# A nanobody against a Burkholderia RelE/ParE family toxin

The starting design is a nanobody that lays CDR3 along a strand of its target, a type II toxin-antitoxin RelE/ParE family toxin from Burkholderia, while CDR1 and CDR2 rest on the neighbouring helices. All structures and binding outcomes here are computed predictions, not measurements.

Target: MRTVAYEIHFFSEQVEAGVFALPKTLTARFFAIADRMEQYGPNLGEPHTRPMGDGLYEMRLKGLEGIARVFYCAAVDRRIVMLHCFVKKTQKTPRKELETARRRLKEIRYGNL

Starting design: EVQLVESGGGLVQAGGSLRLFCAASGFTVSSHLVAWLRQAPGKRREWVALITPRGVTYYAKSVKDRFTISRDNAKNTVSLQMNSLKPEDTAIYFCAKFIPLRLFKFDSWGQGTQVTVSS

Structure prediction before any mutation:
């Protein structure tokens, strides 16, 4: 049985460029996870994705040169919007990265995005 | 006007090779994300290979290490070298340009070229 497809969007050109500027293995993992999200939706489960509450999700990219995170949300009309990408240097996500993602989430929900 | 014209398809035995070509006009292939897609009868269109403006290449798991996407900026063409072909690779192959800010969405594609792999 086929599921209804989701559309993968980037919040901005800066976010899109940031994902493609990651080390090649991390960007390749992004494509693999995004391809599954297109078919199965925003929550693919651990270890690839997890919900963060309030409609925010985190994608984990792990590869040869390290770890990156991509924050994203589900939006109306089966859209999945990539909000913020960063390379993780510590075990904890820096507060500024999460705040950036939450601000952009609000822009999608209450703005014209 | 954006146009993409695919060529190089045909009938080949399993284990064989083919090289597909995509001639682009109306845009510069090095300024956009460009992909090869394929669609078998009754199946969803799927991406198989893509190349970024910087020249970085990515492949679907099903074709990794067998297919190679490349670009000729002087001729404004994109190519797909397909080696070790399998019957499962039988499809119409399309060259496509990504819509900005939308992953796996395309605003232009060609008529396609048929690849048929016999056992």
């Amino acid at each position: 049985m086929r599921t209804v497809a989701y559309e993968i969007h980037f919040f901005s050109e800066q976010v899109e460029a940031g994902v493609f500027a990651l080390p090649k293995t991390l960007t390749a993992r992004f494509f693999a996870i995004a391809d599954r999200m297109e078919q199965y939706g925003p929550n693919l489960g651990e270890p690839h994705t997890r919900p963060m509450g309030d409609g925010l999700y985190e994608m984990r990219l792990k590869g040869l040169e390290g770890i990156a995170r991509v924050f994203y949300c589900a939006a109306v009309d089966r859209r999945i919007v990539m909000l913020h990408c960063f390379v993780k240097k510590t075990q904890k996500t820096p507060r500024k990265e999460l705040e950036t993602a939450r601000r952009r989430l609000k822009e999608i929900r209450y703005g014209n995005l | 006007e954006v146009q993409l014209v695919e060529s190089g398809g045909g009938l080949v035995q399993a284990g064989g090779s083919l090289r597909l070509f995509c001639a682009a006009s109306g845009f510069t292939v090095s300024s956009h994300l460009v992909a090869w897609l394929r669609q078998a009868p009754g199946k969803r269109r799927e991406w198989v290979a893509l190349i970024t403006p910087r020249g970085v290449t990515y492949y679907a798991k099903s074709v990794k290490d067998r297919f190679t996407i490349s670009r000729d900026n002087a001729k404004n063409t994109v190519s797909l070298q397909m080696n070790s072909l399998k019957p499962e690779d039988t499809a119409i192959y399309f060259c496509a340009k990504f819509i900005p800010l939308r992953l796996f969405k395309f605003d232009s594609w060609g008529q396609g070229t048929q690849v048929t792999v016999s056992s």

Numbering is sequential along each chain and follows no antibody scheme. In CDR3, L101 and L103 make backbone hydrogen bonds with the target's F10 and I8, respectively, and F104 leans on the helix from F31 to E38. The binder's L33 covers target F20, L50 meets F31, and V56 and Y58 lie near K24.

Each trial is compared with the baseline, the best design so far.

## Trial 1: Y58N

Under Y58N, interaction with the target is predicted to be disfavoured. The CDR2 tyrosine lies across the target's K24, T27, A28 and F31. Asparagine keeps F31 and hydrogen-bonds to the A28 backbone, but covers less of the helix. The lost nonpolar surface probably outweighs that bond and the gains elsewhere, including a salt bridge from binder R102 to target E7.

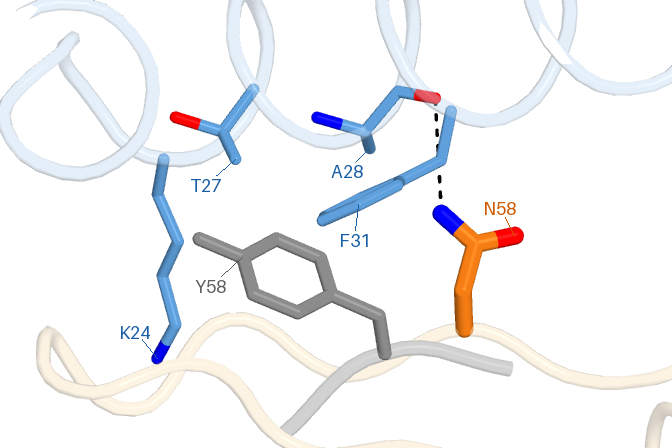
Y58N, with the old side chain gray, the new one orange, and target K24, T27, A28 and F31 blue. Here and below, any dashes link polar atoms that lie close in one sampled model; the text counts only contacts that most of the models share.

## Trial 2: S31K

When it comes to S31K, predicted binding stays about where it was. Neither serine nor lysine at this CDR1 position makes a lasting contact with the target, so the added charge presumably has nothing to act on. S31 stays.

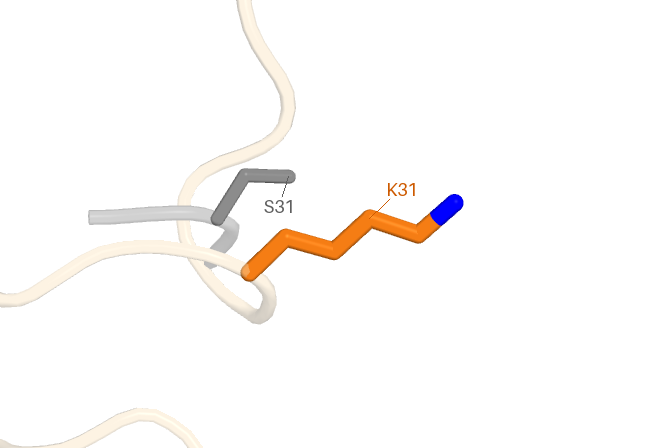
S31K, with no target residue close enough to draw.

## Trial 3: L101K

What L101K produces is essentially unaltered binding in the model. The CDR3 leucine touches target S12, E13 and E16, whereas lysine touches F10, S12 and E13, and both keep the backbone bonds to F10 and E16. Lysine's aliphatic stem seems to stand in for leucine, with no salt bridge to the nearby glutamates. L101 stays.

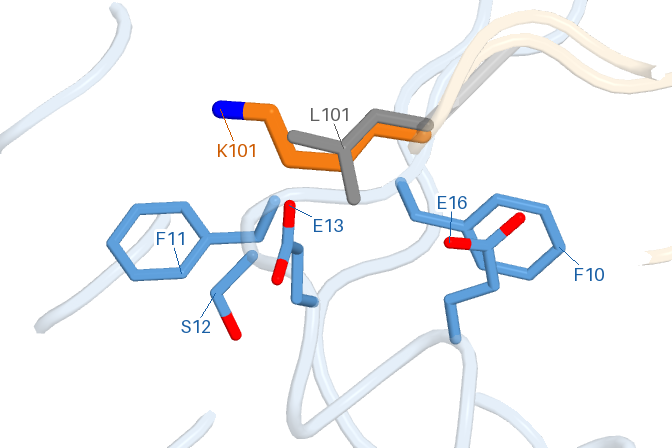
L101K beside target F10, F11, S12, E13 and E16.

## Trial 4: Y58M

Computed binding after Y58M is on par with the baseline. Methionine gives up the target's K24 and T27, holds A28 and F31, and adds A32, while binder R54 gains a hydrogen bond to the target's A21 backbone. A long nonpolar side chain can apparently do the ring's job, though the baseline keeps tyrosine.

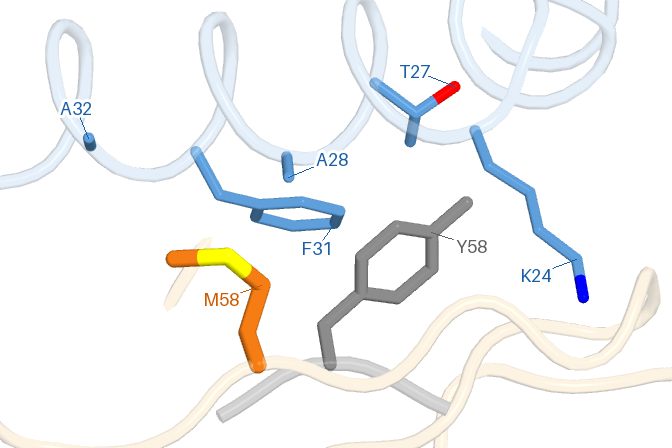
Y58M with target K24, T27, A28, F31 and A32.

## Trial 5: L33D

With L33D, the interaction is expected to be strongly disfavoured. Leucine in CDR1 sits against target F20, but the aspartate variant cannot be placed reliably, so its contacts are unknown. A likely cause is the cost of stripping water from a carboxylate beside an aromatic ring.

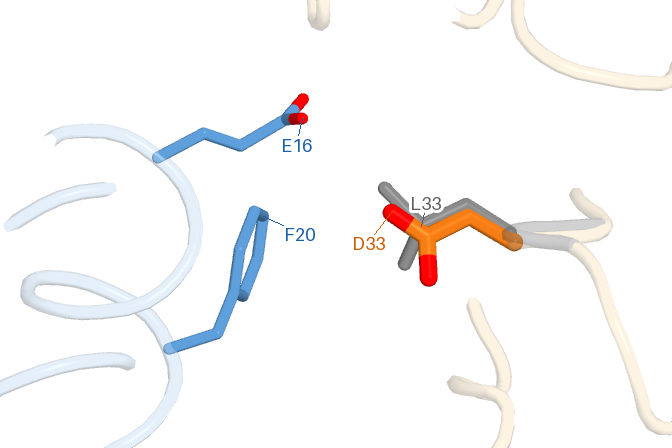
L33D laid onto the baseline's pose, with target E16 and F20.

## Trial 6: L103I

As for L103I, modelled binding hardly moves. Isoleucine keeps the backbone bond to target I8 and fills the same hydrophobic pocket of I8, F10, F30 and F31. Elsewhere, binder T52 reaches target F20 and R102 pairs with E7, while L101 loses its bond to E16. The pocket seems to accept either isomer, and leucine stays.

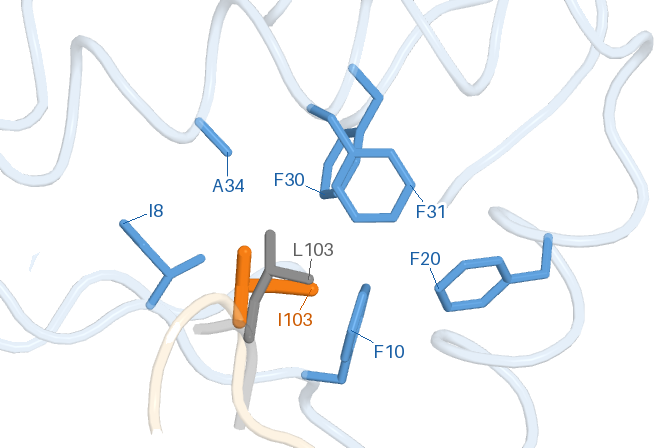
L103I among target I8, F10, F20, F30, F31 and A34.

## Trial 7: Y58D

Y58D produces much weaker predicted binding. Where tyrosine spans the target helix from K24 to F31, aspartate only grazes A28 and F31. It fares worse than the similarly sized asparagine, which suggests that a negative charge at this nonpolar patch adds to the cost of lost coverage.

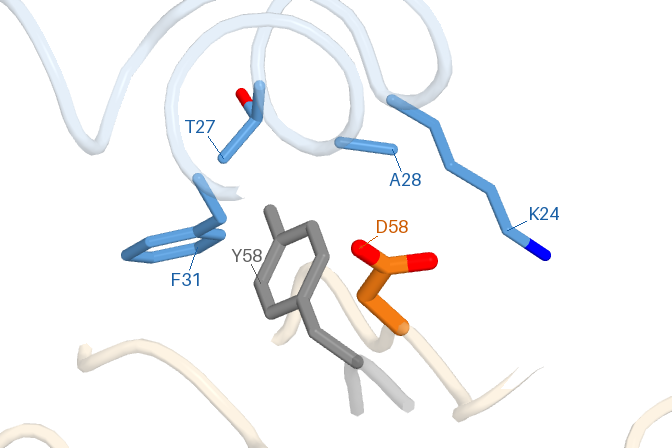
Y58D with target K24, T27, A28 and F31.

## Trial 8: L103Y

Predicted binding after L103Y is far worse than the baseline's. Leucine nestles among target I8, F10, F30 and F31, whereas the tyrosine variant finds no trustworthy binding position. The bulky ring and its hydroxyl probably do not fit, and could pull the backbone away from I8.

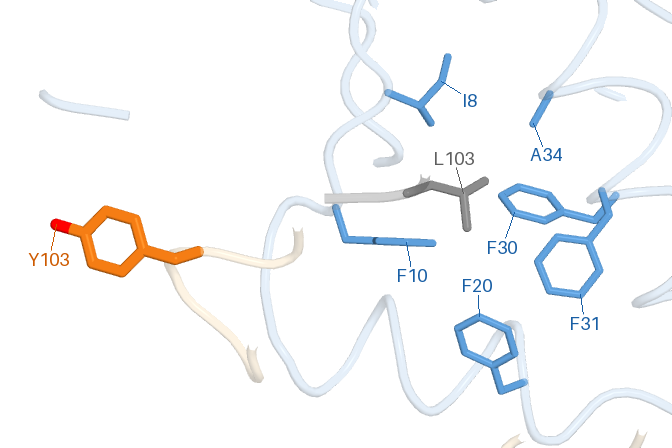
L103Y laid onto the baseline's pose, among target I8, F10, F20, F30, F31 and A34.

## Trial 9: L101Y

Under L101Y, the modelled interaction is disfavoured. Tyrosine retains the backbone bond to target F10 and the contact with E13, but lets go of S12 and E16, and binder L103 loses touch with F10. A rigid ring may sit less easily here than an aliphatic chain, unsettling the loop.

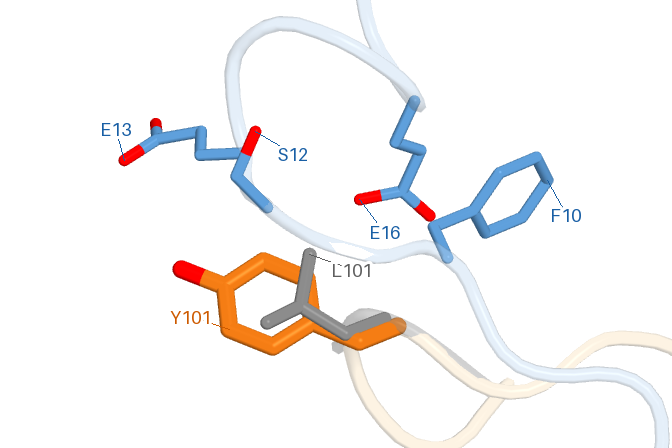
L101Y beside target F10, S12, E13 and E16.

## Trial 10: R54E

When it comes to R54E, predicted binding gets better. Arginine in CDR2 only brushes target A21, while glutamate settles against F20 and A21. The binder's L33 and T52 now reach target F31, and V56 picks up T27 as Y58 releases K24 and T27. No salt bridge appears, so the gain may come from reseating CDR2 more than from charge pairing. R54E enters the baseline.

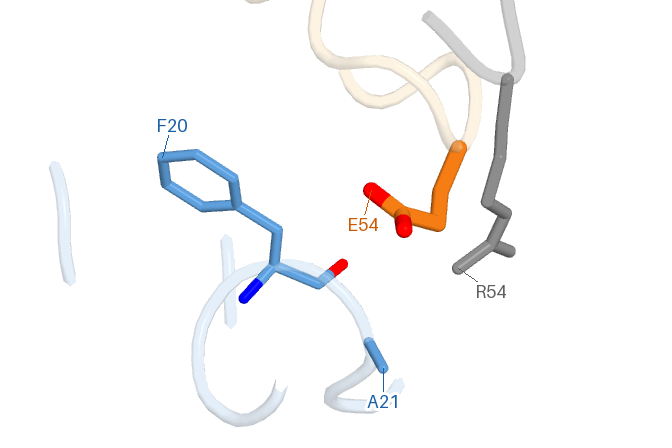
R54E with target F20 and A21.

## Trial 11: T52S

What T52S produces is tighter computed binding. Both side chains touch target F31, so the local contact does not explain it. Nearby in CDR2, V56 gains F31 and Y58 hydrogen-bonds to target D35, although binder E54 and F104 lose A21 and F31, respectively. Removing a methyl group may let the loop settle further along the helix. T52S is carried forward with R54E.

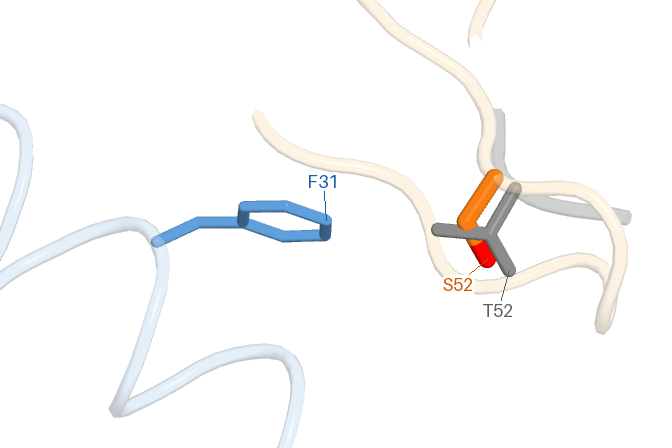
T52S beside target F31.

## Trial 12: F98Q

Binding after F98Q is predicted to be better than the baseline's. The CDR3 phenylalanine has no stable partner on the target, whereas glutamine hydrogen-bonds to E16. Binder L103 also gains target F20, and K105 meets E7. An amide can donate a hydrogen bond to a carboxylate, which plausibly explains the gain. F98Q joins the baseline.

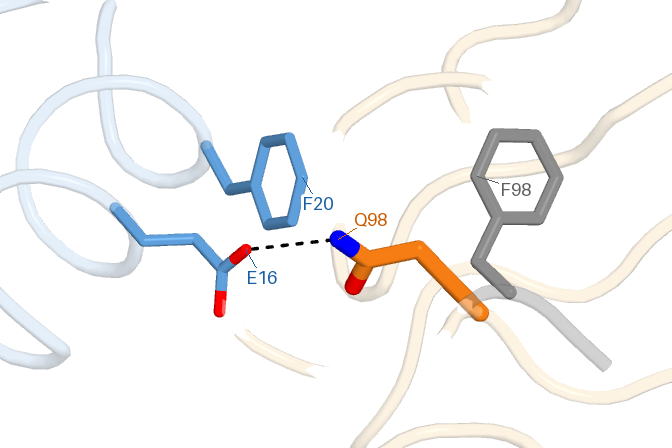
F98Q with target E16 and F20.

## Trial 13: L103V

Under L103V, the interaction is expected to be largely unaffected. Valine keeps the backbone bond to target I8 and the contacts with I8, F10, F30 and F31, but falls short of F20, and binder E54 loses a backbone bond to target K24. Occupying the core of the pocket appears sufficient. The baseline retains leucine.

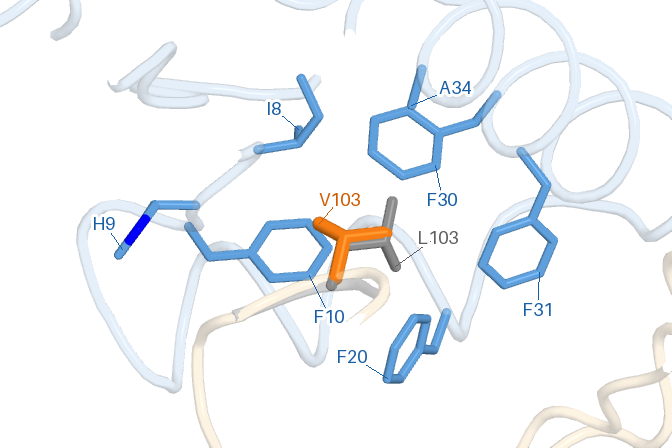
L103V among target I8, H9, F10, F20, F30, F31 and A34.

## Trial 14: R102Q

As for R102Q, computed binding stays roughly level. In the current baseline, this CDR3 arginine lies against target H9 and forms a salt bridge with E7. Glutamine keeps only H9, so the bridge seems to add little, as is common for exposed ion pairs. R102 stays.

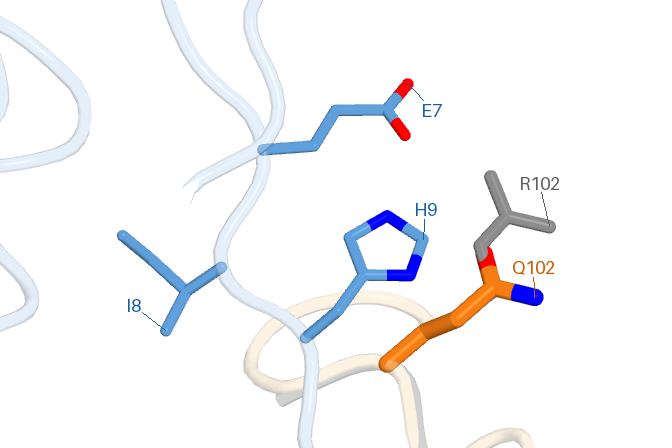
R102Q along target E7, I8 and H9.

## Trial 15: L101V

L101V produces much the same predicted binding. Valine preserves the backbone bonds to target F10 and E16 and the contacts with S12 and E13. It also leans on F10, while binder P100 meets E13. As with lysine, the backbone appears to do much of the work. The mutation is not kept.

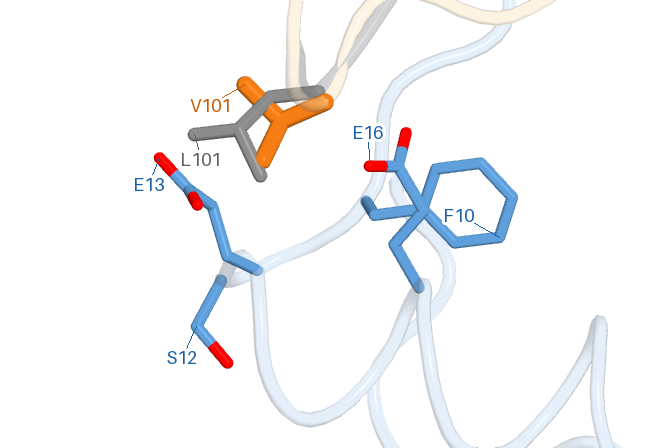
L101V beside target F10, S12, E13 and E16.

## Trial 16: P100H

Modelled binding after P100H is on par with the baseline. The CDR3 proline only skims target E13 and E16, while histidine rests on E13 and hydrogen-bonds to it. That bond may merely replace one to water, and proline stays.

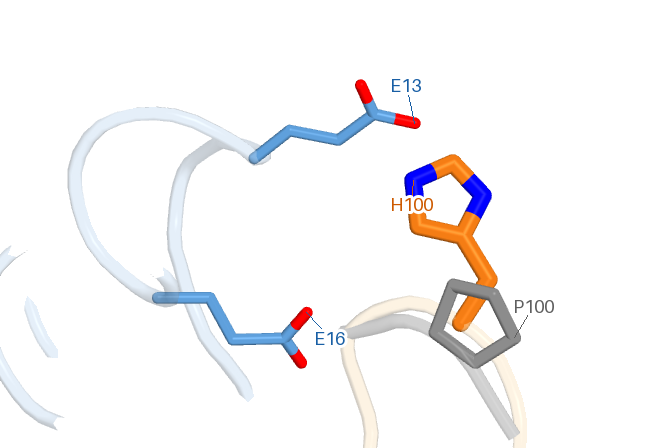
P100H with target E13 and E16.

## The final design: T52S/R54E/F98Q

The best design carries T52S/R54E/F98Q. It is predicted to bind far better than the start, with a confidently modelled interface.

Final design: EVQLVESGGGLVQAGGSLRLFCAASGFTVSSHLVAWLRQAPGKRREWVALISPEGVTYYAKSVKDRFTISRDNAKNTVSLQMNSLKPEDTAIYFCAKQIPLRLFKFDSWGQGTQVTVSS

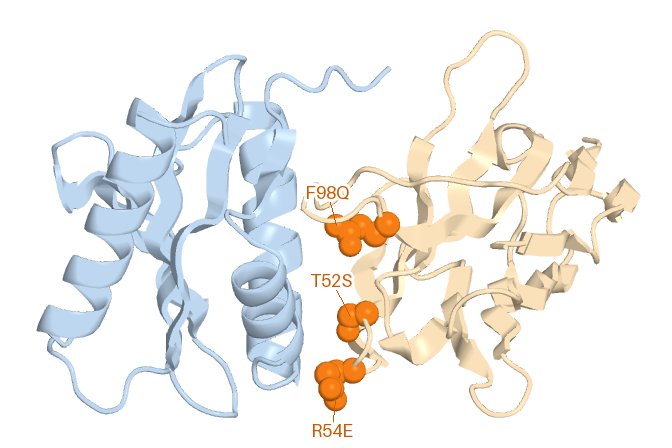
The final complex, with the target pale blue, the binder pale orange and the T52S/R54E/F98Q side chains as orange spheres.

## What this target wants from a binder

The predictions favour a CDR3 whose backbone pairs with the target strand at I8 and F10. Binder position 103 needs an aliphatic side chain for the pocket, whether leucine, isoleucine or valine, and 101 accepts leucine, valine or lysine. Tyrosine is best avoided at both, especially 103.

Over the target's helical face around F20 and F31, they favour leucine at binder position 33 and a large, mostly nonpolar residue at 58, either tyrosine or methionine. Aspartate at either position is very costly, and asparagine at 58 also loses ground.

Around this core, the preferred binder residues are a small serine at 52, glutamate over arginine at 54, and glutamine at 98 to hydrogen-bond with target E16. The mutations tried at binder positions 31, 100 and 102 make little predicted difference, even when they add a hydrogen bond or remove a salt bridge.